The target is an HPt domain-containing protein from Planctomycetota.

Target sequence: MAGLTADQRQRFSAALTRLDGDEDTLVMLAEMVTEDAPTMVAQLESEIDSGKLEDVAQTGHALKGLLSTFETGQPVSDLQPIIEAARSGDSGEVAVLFKSAQPRLRELVSEIGNLS

Starting nanobody, numbered sequentially along the chain: QVQLVETGGGLVQPGGSLRLSCTASGFISNYGAMNWVRQAPGKGLEWLSGIRIRSGKTYYADSVKGRFTISRDNAKNTLYLQMNSLQPDDTAVYFCAKDQIGGPLSLVLGGPFDYWGQGTQVTVSS

All structures and outcomes here are computed predictions, and none has been tested by experiment.

In the binder's CDR1, Y31 rests against the target's D36, M40 and Q43 and hydrogen-bonds to Q43. Is the Y31->R mutant predicted to hold onto the target as well as the starting design? Yes, about as well. R31 forms a salt bridge with D36, hydrogen-bonds to the target's T39 and Q43, and still touches M40. Meanwhile, binder R54 loses target T39 and binder I101 loses target H61, so gains and losses may cancel. The starting design remains the incumbent, the best so far and the basis for the next mutant.

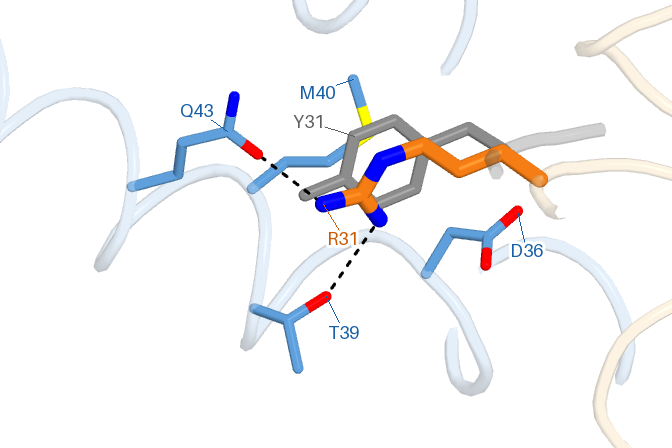
Y31->R with target D36, T39, M40 and Q43, showing the old side chain in gray, the new one in orange and target residues in blue. Here and below, any dashes link polar atoms that lie close in one sampled model; the text goes by what most predictions agree on, which may be fewer bonds.

The backbone of binder G32 hydrogen-bonds to target D36. Relative to the incumbent, would G32->S be expected to raise or lower binding? Lower it, most likely by a lot. The mutant cannot be placed reliably on the target, so its contacts are unknown. The position may need glycine's small size or its unusual backbone freedom, and G32 stays.

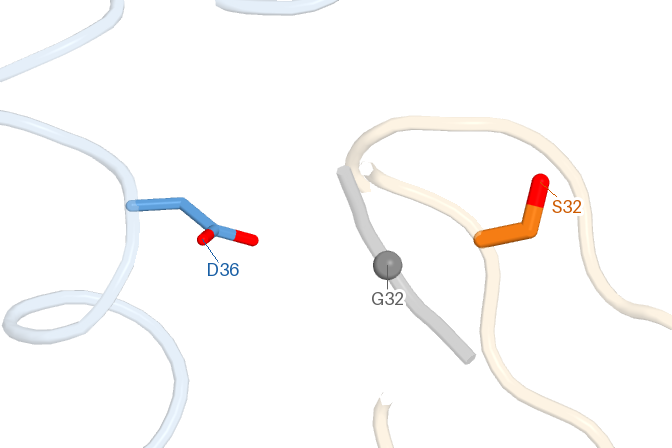
G32->S with target D36.

In CDR2, binder R54 makes a salt bridge with target D36 and a hydrogen bond to T39. Does R54->S compromise predicted binding? Yes, it does. S54 hydrogen-bonds to D36, but the binder shifts, losing the bond from its S55 backbone to target E35 and the contact between its I101 and target H61. Serine probably lacks the reach and charge that suit this acidic stretch of helix. The change is dropped.

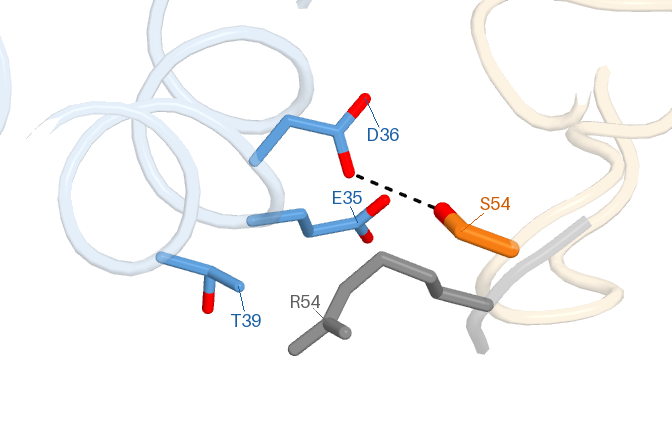
R54->S with target E35, D36 and T39.

Binder R52 lies against target M32 and E35, hydrogen-bonds to the M32 backbone and forms salt bridges with E35 and D36, while R54 engages D36 and T39. Is the R52->G/R54->S mutant predicted to hold on as well as the incumbent? No, it holds on less well, and no trustworthy binding arrangement emerges. Removing both positive charges plausibly spoils the match to the acidic patch, but since R54->S hurts alone, the cost of R52->G is unclear. Both arginines stay.

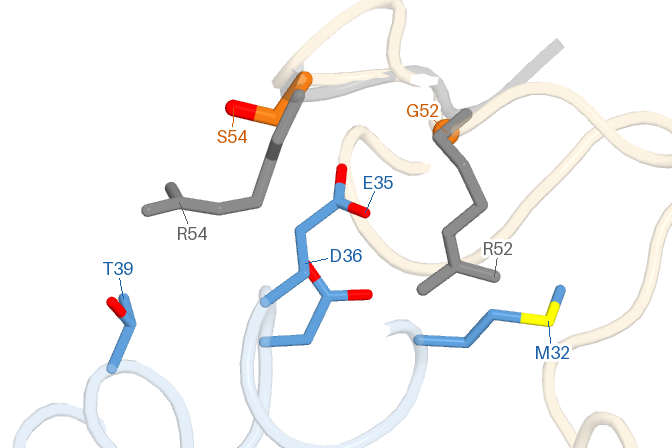
R52->G/R54->S with target M32, E35, D36 and T39.

Binder Y31 sits on target D36, M40 and Q43. In CDR3, I101 touches target H61, and S106 has no steady partner. Would Y31->E/I101->T/S106->D be expected to raise or lower binding? Raise it, most likely. E31 now touches target A62, T101 keeps H61, and D106 forms a salt bridge with target R18. The binder's framework W47 settles onto target M28 and M32, and its R54 gains a hydrogen bond to Q43. In exchange, binder G32 loses its bond to D36, and R52 loses its bond to the M32 backbone and its salt bridge with E35. The new charge pair may help, but this mutant cannot divide the credit. All three changes enter the incumbent.

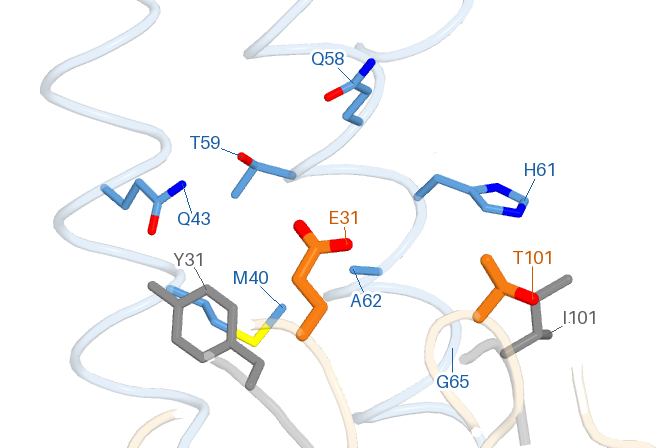
Y31->E/I101->T with target residues including M40, Q43, H61 and A62.

Binder E31 now leans on target A62. Does restoring tyrosine with E31->Y compromise predicted binding? Yes, it weakens it. Y31 lies against target D36, T39, M40 and Q43 and hydrogen-bonds to Q43, and binder G32 and R52 recover their earlier hydrogen bonds. However, binder W47 loses target M32, R54 loses Q43, and Y59 loses the target's own E31. Glutamate therefore contributes in this background despite touching less, perhaps by letting the rest of the binder sit better. It is kept.

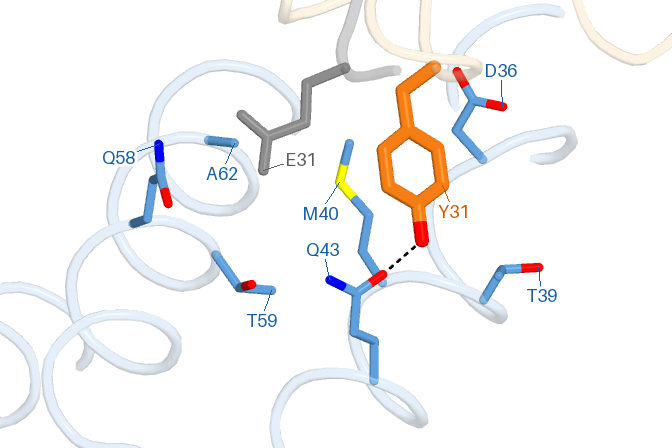
Binder E31->Y with target residues including D36, T39, M40, Q43 and A62.

Binder R52 touches target M32 and pairs with D36. Binder L105 nestles among target A15, R18, L19, L29 and T69, with a backbone hydrogen bond to T69. Is the R52->N/L105->E mutant predicted to hold on as well as before? No, far less well, and its position on the target is uncertain. Asparagine cannot make the salt bridge, and glutamate would bring a charge into a largely nonpolar site. Either could be responsible, and neither is adopted.

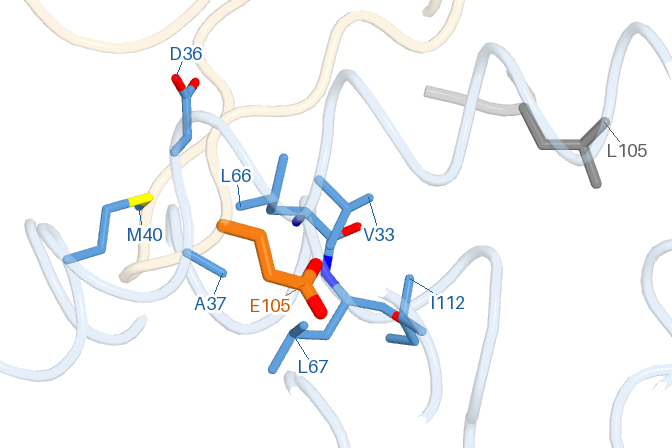
L105->E, laid onto the earlier design's pose, with target residues including V33, D36, M40 and L66.

Binder G103 only grazes target G65, S68 and T69. Relative to the incumbent, would G103->P be expected to raise or lower binding? Raise it, and greatly. P103 presses against S68 and binder T101 gains target A62, although binder P104 loses target L29. These modest shifts hardly explain so large a gain. Proline restricts the backbone, so it may hold CDR3 in a shape that fits the target. This mutant becomes the incumbent.

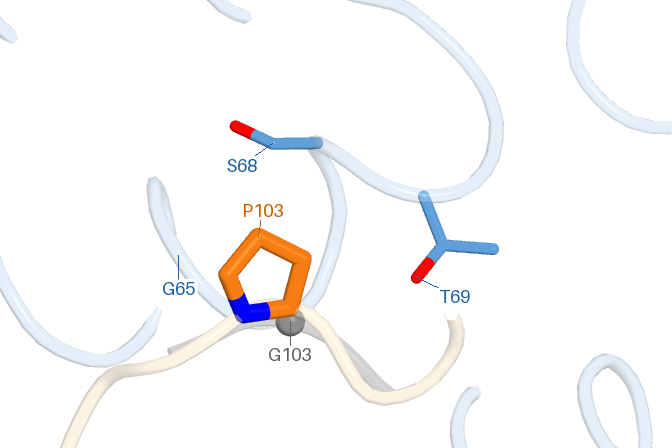
G103->P with target G65, S68 and T69.

Binder R54 now runs along target D36 and M40 and hydrogen-bonds to Q43. Does R54->Q compromise predicted binding? Yes, severely, leaving no dependable picture of the complex. Glutamine can form hydrogen bonds, but like serine it is neutral and shorter than arginine. The two substitutions together suggest that length, positive charge or both matter here. R54 stays.

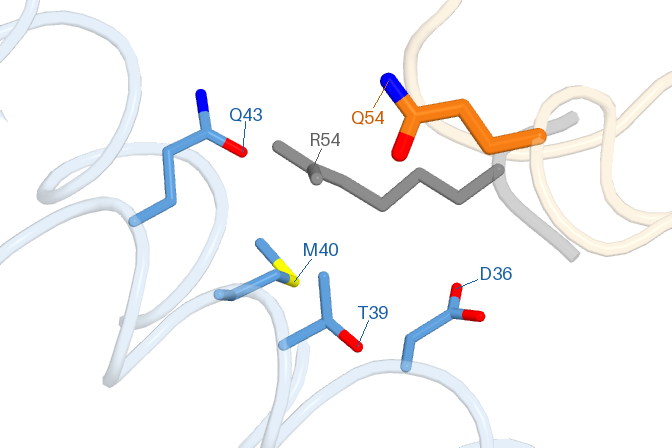
R54->Q, laid onto the earlier design's pose, with target D36, T39, M40 and Q43.

In CDR2, binder Y59 covers the target's M28, E31 and M32. Is the Y59->A mutant predicted to hold on as well as the incumbent? No, it holds on much less well. A59 still touches both methionines and binder K57 gains M32, but binder R54, S55 and P103 lose their packing against target M40, E35 and S68, respectively. Aromatic rings pair well with methionine, and a methyl group probably cannot replace that broad support. The tyrosine is retained.

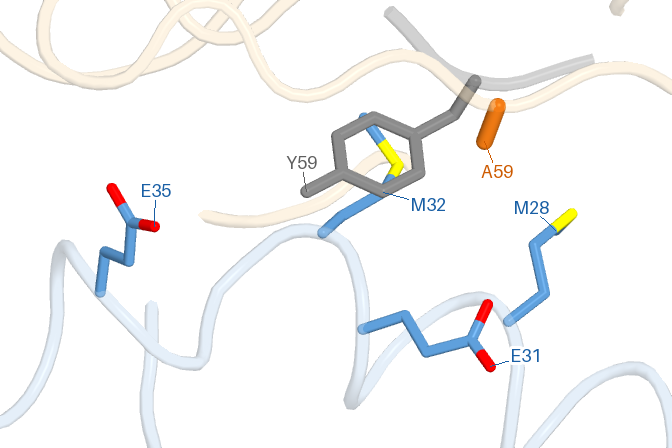
Y59->A with target M28, E31, M32 and E35.

Binder T101 contacts target H61 and A62. Would T101->V be expected to raise or lower binding? Neither; it would likely leave binding about the same. V101 touches the same residues, while binder S55 loses target E35 and framework D62 comes near the like-charged target D22. Valine resembles threonine in shape, so the hydroxyl appears dispensable. The incumbent keeps T101.

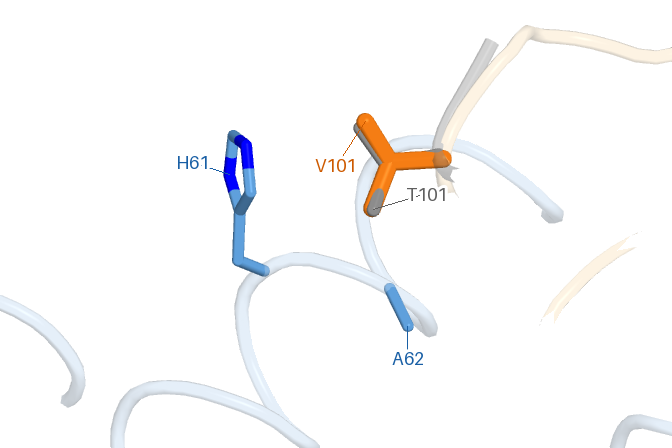
T101->V with target H61 and A62.

Neither A33 in the binder's CDR1 nor Q100 in its CDR3 has a lasting contact with the target. Does A33->S/Q100->D compromise predicted binding? It doesn't; it strengthens it. S33 still has no steady partner, and D100 only brushes target A62. Binder S55 loses target E35, and binder D62 approaches target D22. The contacts do not explain the gain, which might come from an effect of either change on loop shape. Both are carried forward.

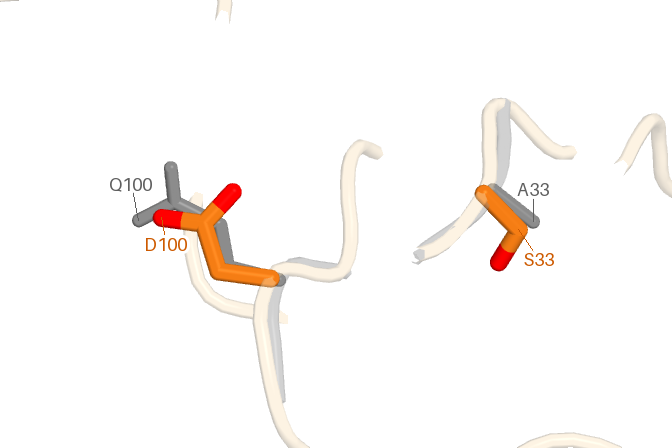
A33->S/Q100->D, with no target residue close enough to be drawn.

Binder Y59 lies over target M28, E31 and M32, and binder L105 fills the site lined by A15, R18, L19, L29 and T69. Is the Y59->K/L105->Y mutant predicted to hold on as well as before? No, far less well, and it finds no convincing seat on the target. Lysine removes the ring over the methionines, while tyrosine may be too bulky for the leucine's site. Their effects cannot be separated, and both are discarded.

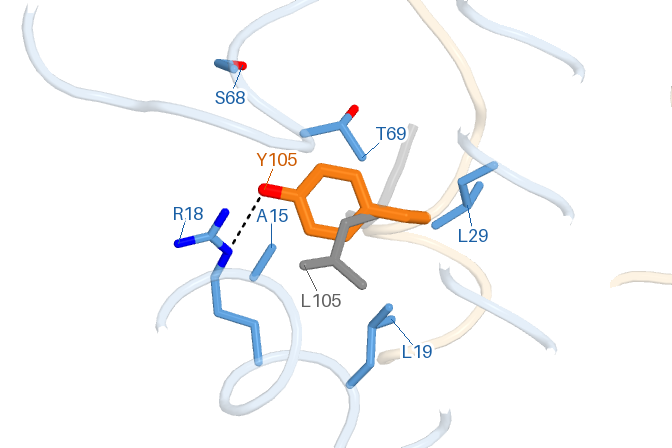
L105->Y with target A15, R18, L19, L29, S68 and T69.

In the incumbent, binder P103 only skims target G65, S68 and T69, D106 pairs with target R18, and L109 lightly touches R18 and L19. Would P103->G/D106->S/L109->P be expected to raise or lower binding? Lower it sharply, with a modelled complex too uncertain to reveal contacts. The changes loosen one part of CDR3, remove a salt bridge and constrain the backbone at a new place, any of which could disturb the fit. The incumbent stands.

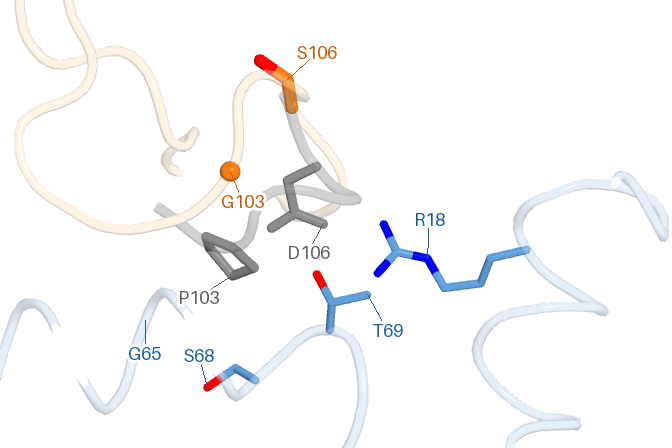
P103->G/D106->S, laid onto the earlier design's pose, with target R18, G65, S68 and T69.

With binder P103 lying lightly beside target G65, S68 and T69, does P103->G alone compromise predicted binding? Yes, though less than the triple change does. G103 skims the same residues, binder P104 regains target L29, and binder D62 moves away from target D22. Nothing in these contacts accounts for the loss, which supports the idea that proline acts through loop shape. The milder result also suggests that D106->S, L109->P or both add harm in the triple mutant. P103 stays.

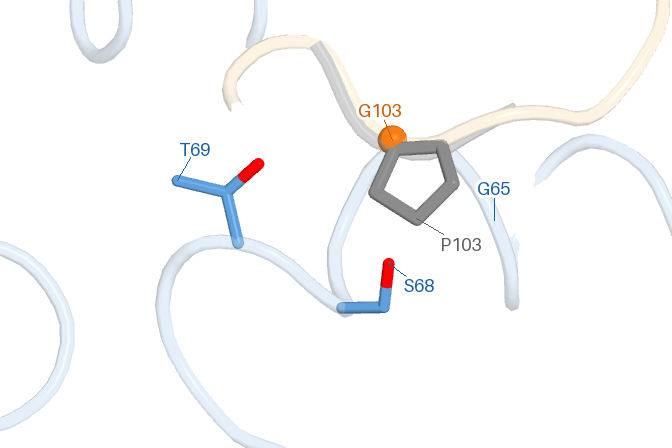
P103->G with target G65, S68 and T69.

The best design overall carries Y31->E/A33->S/Q100->D/I101->T/G103->P/S106->D and is predicted to bind far better than the starting nanobody.

Its sequence: QVQLVETGGGLVQPGGSLRLSCTASGFISNEGSMNWVRQAPGKGLEWLSGIRIRSGKTYYADSVKGRFTISRDNAKNTLYLQMNSLQPDDTAVYFCAKDDTGPPLDLVLGGPFDYWGQGTQVTVSS

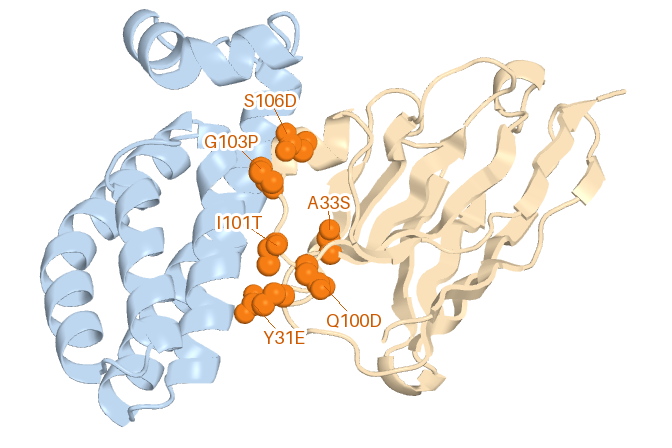
The whole final complex, with the target pale blue, the binder pale orange and the side chains that differ from the start as orange spheres.

Against this target, the predictions favor nonpolar packing flanked by matched charges. The binder's aromatic W47 and Y59 cover target M28 and M32. In CDR3, L105 occupies the site around target A15, L19 and L29, with P104 on target L66 and V108 on L29. Binder R52 and R54 face the helix bearing target D36, and an aspartate at 106 pairs with target R18. Single changes support the aromatic side chain at 59 and the arginine at 54. The evidence for R52, L105 and D106 comes from combined changes, and that for W47, P104 and V108 from contacts alone.

The predictions also favor proline at binder position 103, glycine at 32 and glutamate over tyrosine at 31, along with S33 and D100 taken together. Position 101 accepts threonine or valine. They argue against shorter, neutral side chains at 54, removing the ring at 59, adding a side chain at 32 and returning flexibility to 103, and, less certainly, against a charged or bulkier residue at 105.